The target is a dehydratase from an unclassified Nocardioides, possibly a single domain of it: MIAADLAPGAVLSLECPTITRTALALYAGASGDHNPVHIDIDACRAVGIDDVFAHGMLSMAYLGRLLTDSFPQQSVRSFEVRFTAITPVNASPTCHATVTDVEDGHAHLDLSVQLPDGTETLRGRAVVSLP

The starting design is an 88-residue minibinder: GLPENDPLVRARFNDDDTITAEVDPSVPGIVVGLAPDSPVSLLGQTVTILQDGNTFTIRLPEALRAEDRIVVLVDRRGRVILRAAAVR

Co-folded model of the target and the binder:
């Protein structure tokens, strides 16, 4: 982990792996989130959804990975996300963290996840304690 | 498969709609994820995770709290390595 430039405006990013059907199957099994909209295309179509889509929490986990790649894990004091759009299966999202303020030994970060077409799927905030 | 509750993590519902998850100090890196068993969409919803040492406090929307089962995900690198059902 390398300490980033912590001035307001600094941007950290992570290109996520493609979220394949296999990735969703493995995540469902490991997490226990068996919501059929992430697994079973027939269940999706029964409720008017064309295909399975990623667990929102999987995308949150990728934002978490950006934070822990950039900062010591125990330094992440708070982590909040709002789910703003569905992440389609086979998407390749990009995570961003932007430093908005550094005060009292803490960095404040705005978080987002975006699809290649610019759609924002997650928006959030984090607070990270600094050494 | 993995057991329903990993012995390295314990999670419980609090009276105020939060979940406390305590994770063994030996577990590297933590992203705490929760898995409702209902078809409720997370779209438009907010999840908050606070960390103090190895104790995590998670706030979910009330609709997701109605589920009796919550999976706690622990992943330093974005991968799930542990899970537990939160008990009431």
């Amino acid at each position: 982990m390398i300490a980033a430039d912590l001035a307001p405006g600094a941007v950290l990013s992570l290109e996520c792996p493609t979220i394949t059907r296999t990735a969703l199957a493995l995540y469902a099994g490991a997490s226990g989130d068996h919501n059929p909209v992430h697994i079973d295309i027939d269940a999706c179509r029964a409720v008017g959804i064309d295909d399975v889509f990623a667990h929102g929490m999987l995308s949150m986990a990728y934002l978490g990975r950006l934070l822990t790649d950039s900062f010591p894990q125990q330094s992440v004091r708070s982590f909040e996300v709002r789910f703003t759009a569905i992440t389609p299966v086979n998407a390749s999202p990009t995570c961003h963290a932007t430093v908005t303020d550094v005060e009292d030994g803490h960095a404040h970060l705005d978080l987002s996840v975006q699809l290649p077409d610019g759609t924002e799927t997650l928006r959030g905030r984090a607070v990270v304690s600094l050494p | 498969g993995l057991p329903e509750n990993d012995p390295l993590v314990r999670a419980r519902f609090n009276d105020d709609d939060t979940i406390t998850a305590e994770v063994d100090p030996s577990v590297p890196g933590i992203v705490v994820g929760l898995a409702p068993d209902s078809p409720v969409s997370l779209l438009g919803q907010t999840v908050t995770i606070l960390q103090d040492g190895n104790t995590f406090t998670i706030r979910l929307p009330e609709a997701l709290r109605a589920e009796d089962r919550i999976v706690v995900l622990v992943d330093r690198r974005g991968r799930v390595i542990l899970r537990a059902a939160a008990v009431r």

Every structure and effect described here rests on a computed prediction of the interface, not on measurement.

What does the mutation Q51R do in the binder's fourth strand? It comes out level with the starting design, which remains the template, the best design so far and the basis of the next variant. The glutamine side chain hydrogen bonds to target Q73 and to the backbone of Q73 and V76, whereas arginine lies against target Q73 and Q74. Both keep a backbone bond to target R77, which may be why the exchange is tolerated.

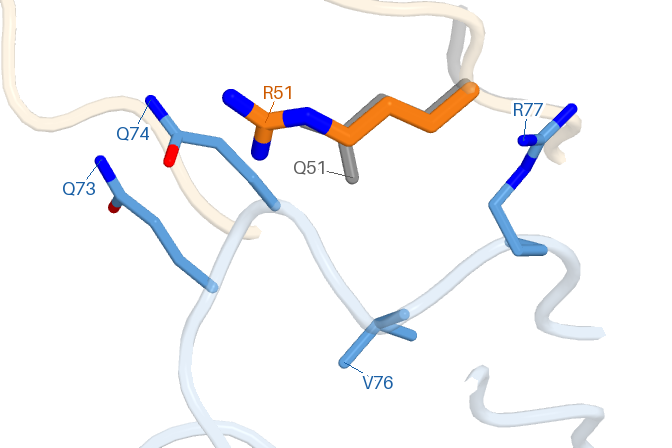
Q51R is shown with the old side chain in gray, the new one in orange, and target Q73, Q74, V76 and R77 in blue. Here and below, any dashes link polar atoms that lie close in one sampled model; the description keeps to bonds found in a majority of the models.

How does Q45R, earlier in the same strand, fare? The prediction is about even, and the template stays. Either residue pairs with target F83 through the backbone, so one long, polar side chain seems able to replace another. Elsewhere, target Q73 gains a hydrogen bond to the backbone of binder V27 and loses one to binder Q51.

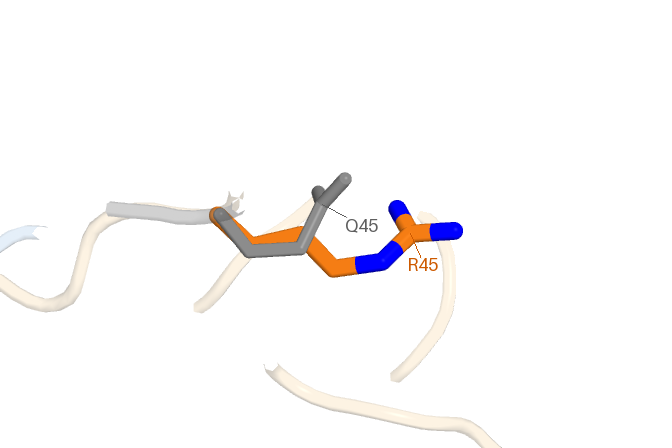
Q45R is shown with no target residue near enough to draw.

What follows from L73D, which puts a charge in the binder's sixth strand? This variant comes out behind and is set aside. Neither side chain has a steady contact with the target, but binder V80 loses its packing against target Y27, A30 and S31. Replacing a hydrophobic residue with an acid may unsettle this part of the binder, an indirect cost to the interface.

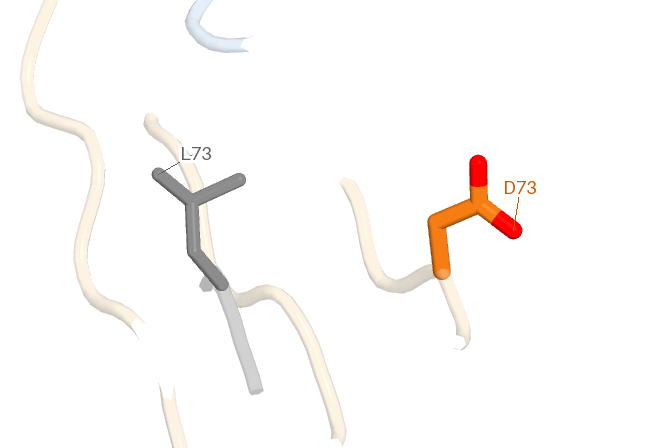
L73D is shown with the old binder laid onto the new pose and no target residue in drawing range.

Does L50M, in the fourth strand, make a difference? It makes essentially none in the prediction, so leucine stays. Leucine rests against target S78, while the more flexible methionine only grazes target R77 and S78. Loosening this contact carries no evident cost, suggesting that it contributes little.

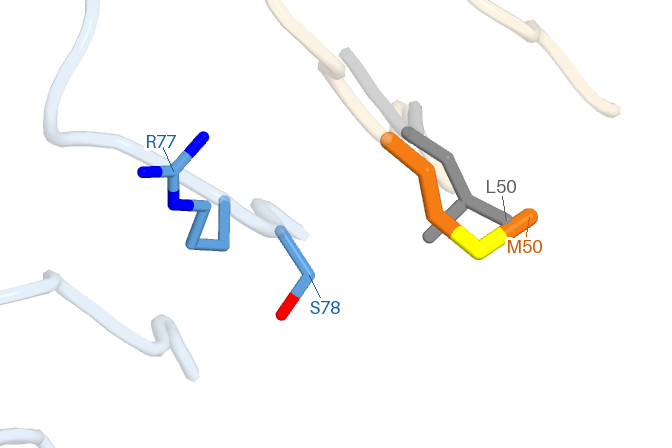
L50M is shown beside target R77 and S78.

What happens when T46V replaces a hydroxyl with a methyl group in that strand? The variant ties with the template and is not kept. Threonine sits against target E80, and valine touches both E80 and target R82. The two have a similar branched shape that suits a strand, which may matter more here than polarity.

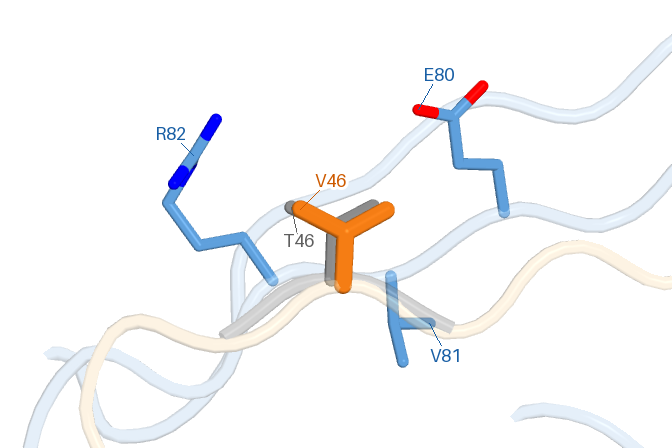
T46V is shown with target E80, V81 and R82.

Where does L34T, in the binder's third strand, leave the design? It stands about where it did, and the template is unchanged. Leucine makes a hydrophobic contact with target M57 that the shorter threonine hardly reaches. In this template, at least, the full contact appears dispensable when a branched side chain remains.

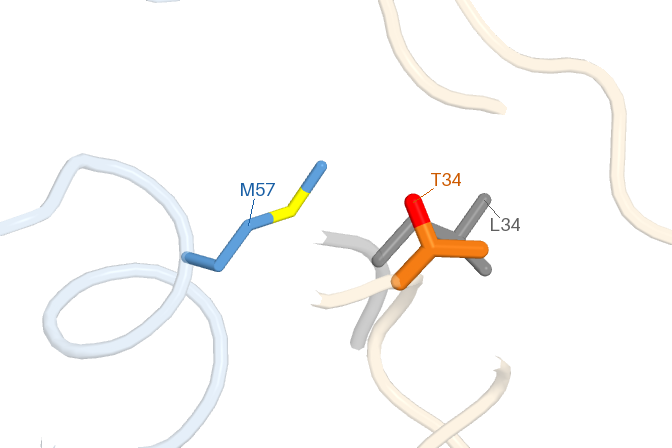
L34T is shown next to target M57.

What comes of R59E, a charge reversal in the binder's fifth strand? It comes out far ahead in the prediction and becomes the template. Neither residue touches the target steadily, so direct contacts do not explain the gain. Elsewhere, binder I30 settles against target Q73 and binder P39 against target N35, while binder V47 leaves target M57 and binder V80 leaves target Y27 and A30. The new charge might act through the binder's own fold or its overall electrostatics.

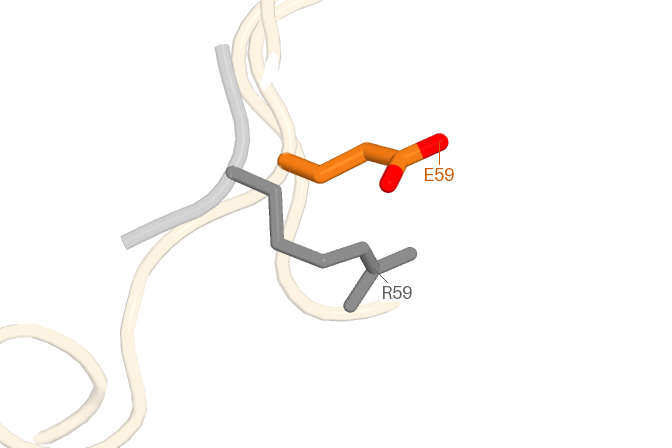
R59E is shown without target residues, as none lies close enough.

With R59E carried forward, how does V31T in the third strand compare? It falls far behind and is dropped. Valine only brushes target F79, whereas threonine hydrogen bonds to the backbone of target A61 and lies against G64 in the same helix. Although other contacts also form, binder G29 loses its backbone bond to target Q73, and binder I30 leaves target G64 and T68. Satisfying the new hydroxyl may pull the neighboring binder loop out of place.

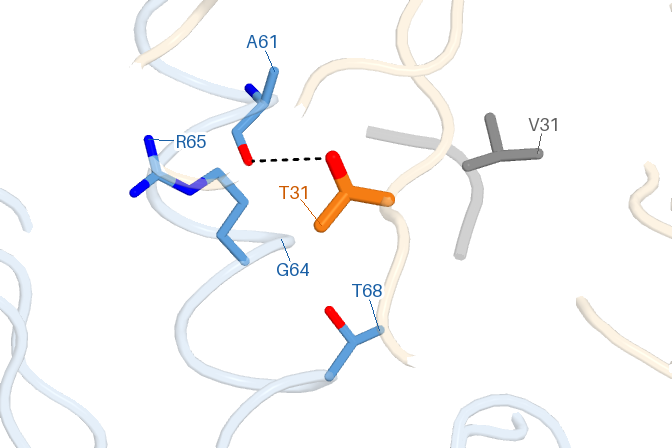
V31T is shown with target A61, G64, R65 and T68, the old binder laid onto the new pose.

What is the effect of P39R, in the loop between the binder's third and fourth strands? The prediction puts it far behind, so proline is retained. Proline nestles against target N35, but the arginine variant cannot be placed reliably on the target, leaving its contacts unknown. Proline restricts the backbone and may hold this loop in a shape that a flexible, charged residue does not support.

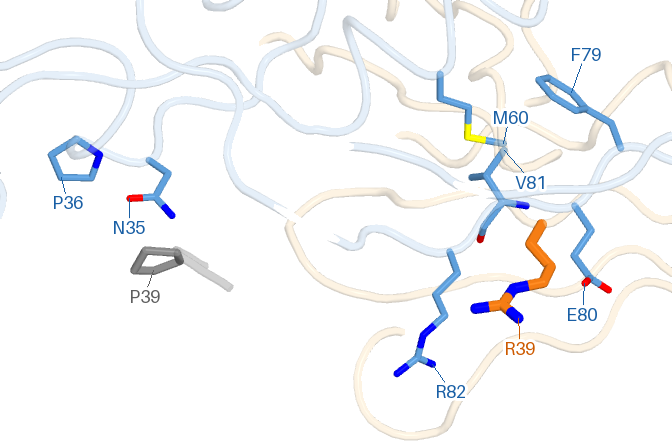
P39R is shown laid onto the template's pose, near target N35, P36, M60 and F79 through R82.

And what of P28R, the same exchange in the loop before the third strand? It comes out behind and is not adopted. Both residues barely reach target Q73, yet the binder shifts. Binder I30 loses its packing with target G64, T68 and F79 and gains a backbone bond to Q73, while binder V31 meets target A61 and G64. This proline probably matters through the way it positions its neighbors.

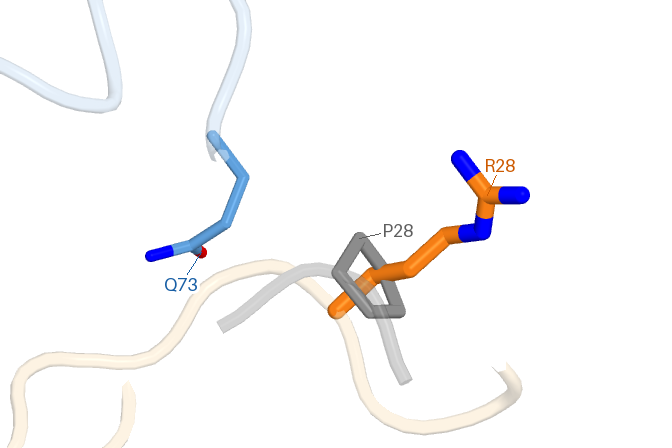
P28R is shown alongside target Q73.

How does the design respond to L43Y, in the loop leading into the fourth strand? It lands far behind the template, which keeps its leucine. Both side chains lie against target T84 and A85, so the local contacts do not explain the drop. Farther away, binder T48 loses a hydrogen bond to target E80, binder Q51 loses one to the backbone of target V76, and binder I30 leaves target F79. The bulkier ring may disturb the strand's seating, at a cost that new contacts around target S31 do not repay.

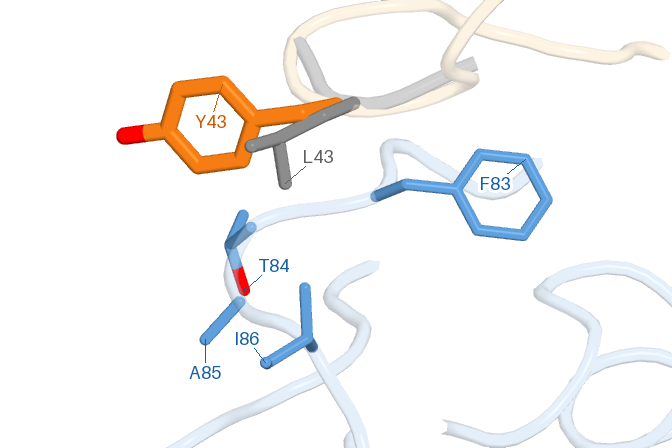
L43Y is shown with target F83, T84, A85 and I86.

What does Q45I, a hydrophobic substitution in the fourth strand, bring? This variant comes out far behind and is discarded. The backbone bond to target F83 survives, but binder I30, P39 and Q51 lose contacts with target Q73, N35 and V76 respectively, while new ones form at target S31, G56 and A61. Since arginine is tolerated here in the starting design, the position may prefer a flexible, polar side chain, although the two templates differ.

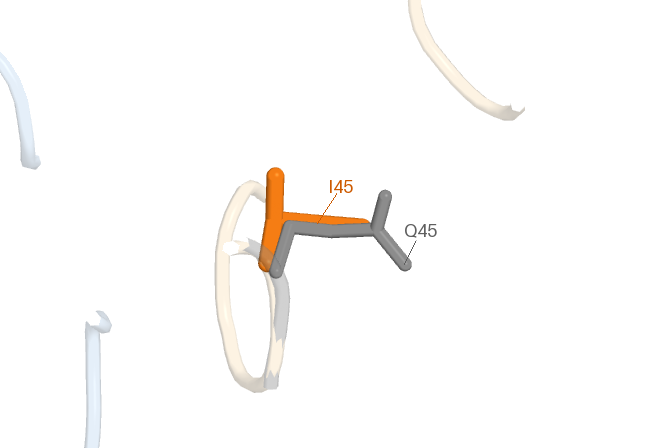
Q45I is shown with no target residue close enough to include.

What happens when A35G removes a methyl group from the third strand? The design drops far behind in the prediction, and alanine stays. Alanine fits against target D33, which glycine scarcely touches. Binder I30 and V32 also lose their packing with target G64 and A61, and binder P39 trades packing against target N35 for a backbone hydrogen bond. Both the missing methyl and the greater freedom of glycine could contribute, despite some added contacts along the fourth strand.

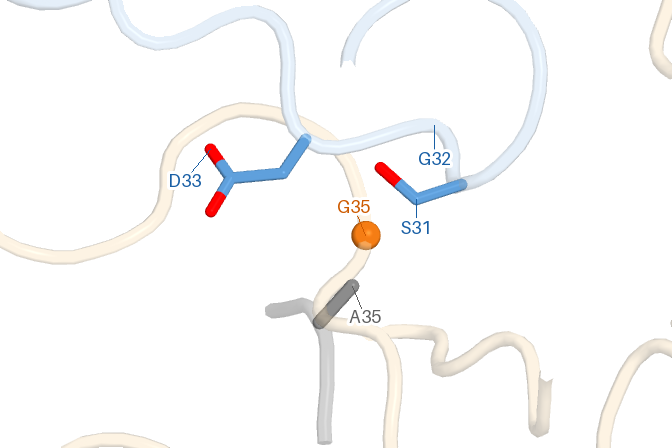
A35G is shown near target S31, G32 and D33.

How does L34A, one position earlier, turn out? It comes out behind, leaving the template as it is. Leucine reaches target M57, whereas alanine only skims target Y27 and S31. The pose shifts, bringing binder V47 against M57 but parting binder G29 and I30 from target Q73, and binder A35 from target D33. Given the even result for threonine on the earlier template, alanine may simply be too small to support the pose.

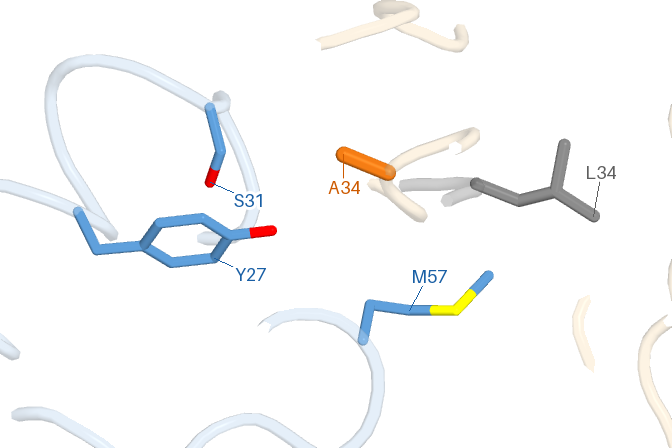
L34A is shown with target Y27, S31 and M57.

What results from D75F, which exchanges an acid for an aromatic ring in the sixth strand? It comes out ahead and joins R59E in the template. Aspartate makes only glancing contact with target R65, while phenylalanine packs against target Y27, M57 and A61. These helical residues offer a largely hydrophobic surface, and covering it is a plausible source of the gain. Binder R77 also comes against target R65 despite their like charges, and binder I30 gives up contacts with target G64, T68 and F79.

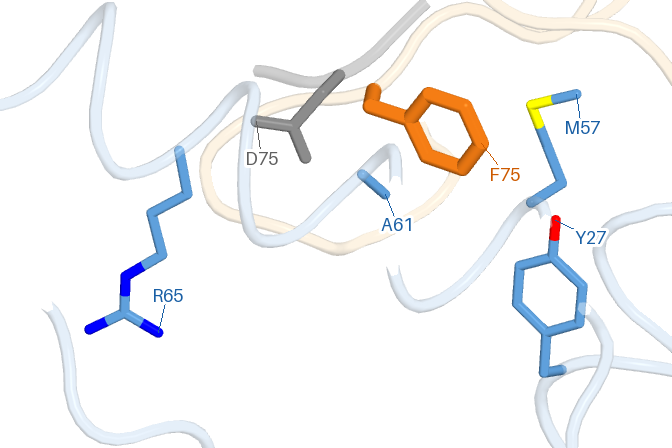
D75F is shown among target Y27, M57, A61 and R65.

On this template, what does T48Y do in the fourth strand? The two come out level, and threonine is kept. Threonine both touches and hydrogen bonds to target E80, whereas tyrosine spreads across target S78 and E80 without that bond. Binder L34 and L42 gain contact with target M57, while binder Q51 loses its hydrogen bonds to target Q73. Added packing may roughly offset the lost polar contacts.

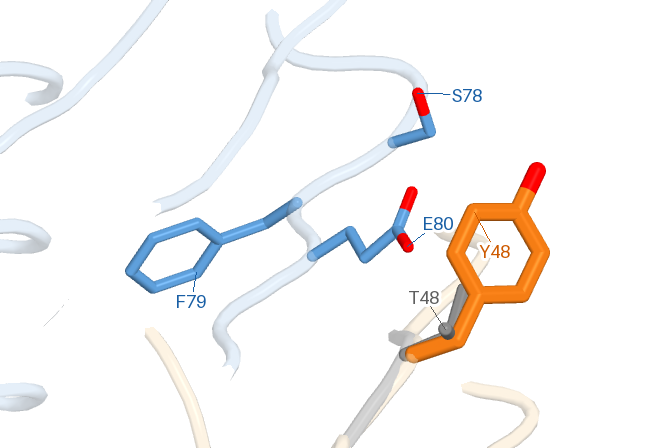
T48Y is shown beside target S78, F79 and E80.

Does G53H, which adds a side chain to the loop after the fourth strand, change the prediction? It stays about the same, so the mutation is not carried forward. Glycine hardly meets target Q73 and Q74, while histidine rests on Q74 and bonds to Q73 through its own backbone. Binder I30 and Q51 lose contacts with that same Q73, so the variant appears mostly to exchange one partner for another.

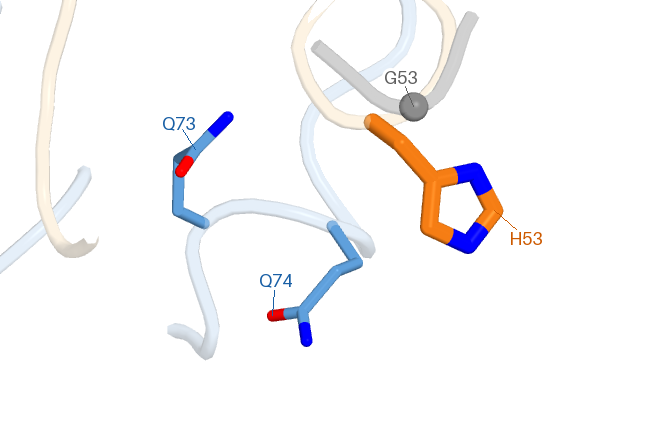
G53H is shown with target Q73 and Q74.

How does V47M, in the middle of the fourth strand, compare? It comes out neither ahead nor behind, and valine remains. Valine contacts target M60 and F83, whereas methionine contacts target M57 and M60, and both keep the backbone pairing with target V81. This hydrophobic patch seems to accept either nonpolar shape.

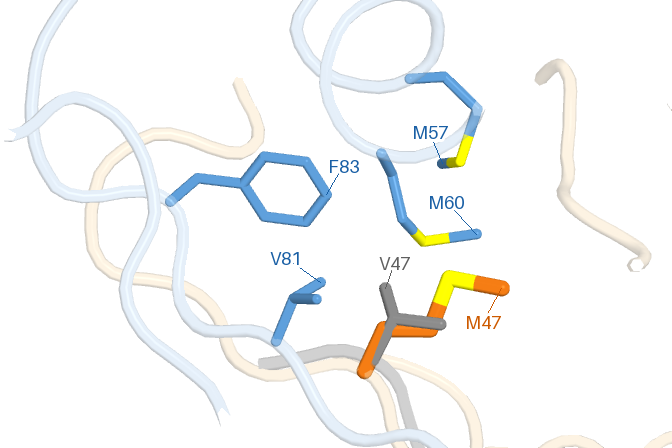
V47M is shown with target M57, M60, V81 and F83.

What is the outcome of I49V, which trims one carbon from a side chain on the same face of that strand? The prediction is even, and the template holds. Valine loses isoleucine's contact with target M60 but preserves the backbone bond to target F79, while binder Q51 gains packing against target Q73. The strand pairing appears to matter more than the extra reach.

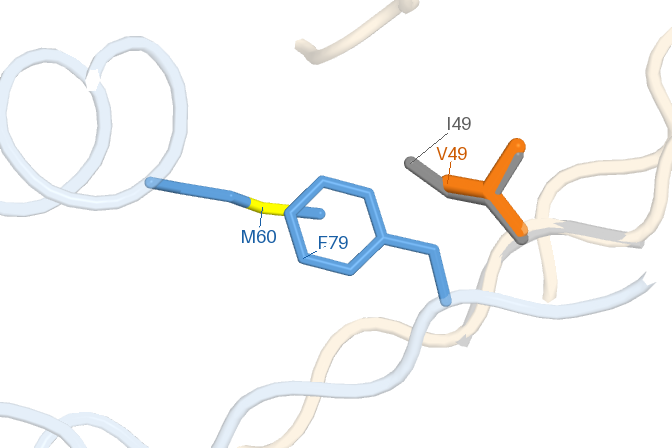
I49V is shown next to target M60 and F79.

The best design overall carries R59E and D75F, has a confidently predicted interface, and comes out far ahead of the starting design: GLPENDPLVRARFNDDDTITAEVDPSVPGIVVGLAPDSPVSLLGQTVTILQDGNTFTIELPEALRAEDRIVVLVFRRGRVILRAAAVR

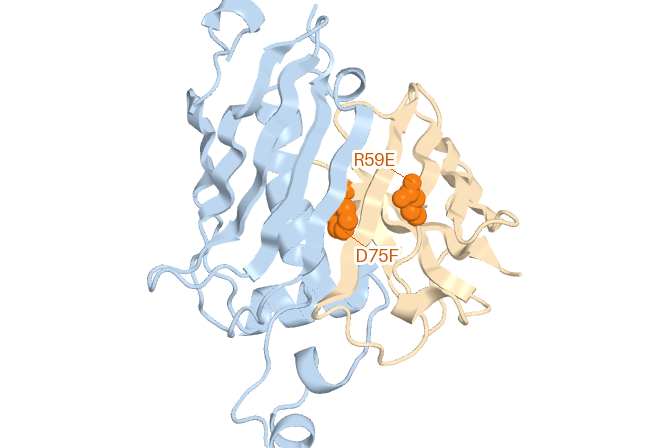
The whole final complex is shown with the target in pale blue, the binder in pale orange, and the side chains from R59E and D75F as orange spheres.

The predictions favor a binder that lays a strand along the target's own, with binder G44, Q45, V47, I49 and Q51 pairing through the backbone with target F83, V81, F79 and R77. Several side chains here have some latitude: threonine or valine at binder position 46, valine or methionine at 47, threonine or tyrosine at 48, and isoleucine or valine at 49, with 47 and 49 offering nonpolar groups toward target M60. Binder position 45 appears to prefer a long, polar residue.

Beside that strand, the predictions favor phenylalanine at binder position 75, covering target Y27, M57 and A61, and glutamate over arginine at binder position 59, for reasons the contacts leave open. They also favor keeping the binder's prolines at 28 and 39, valine at 31, a side chain larger than alanine at 34, alanine at 35, and leucine at 43 against target T84 and A85.

The binder changes to avoid, by the same predictions, are arginine in place of either proline, threonine at 31, alanine at 34, glycine at 35, tyrosine at 43, isoleucine at 45 and aspartate at 73. Several of these keep or even add a local contact while others are lost farther away, so a mutation is best judged across the whole modelled interface.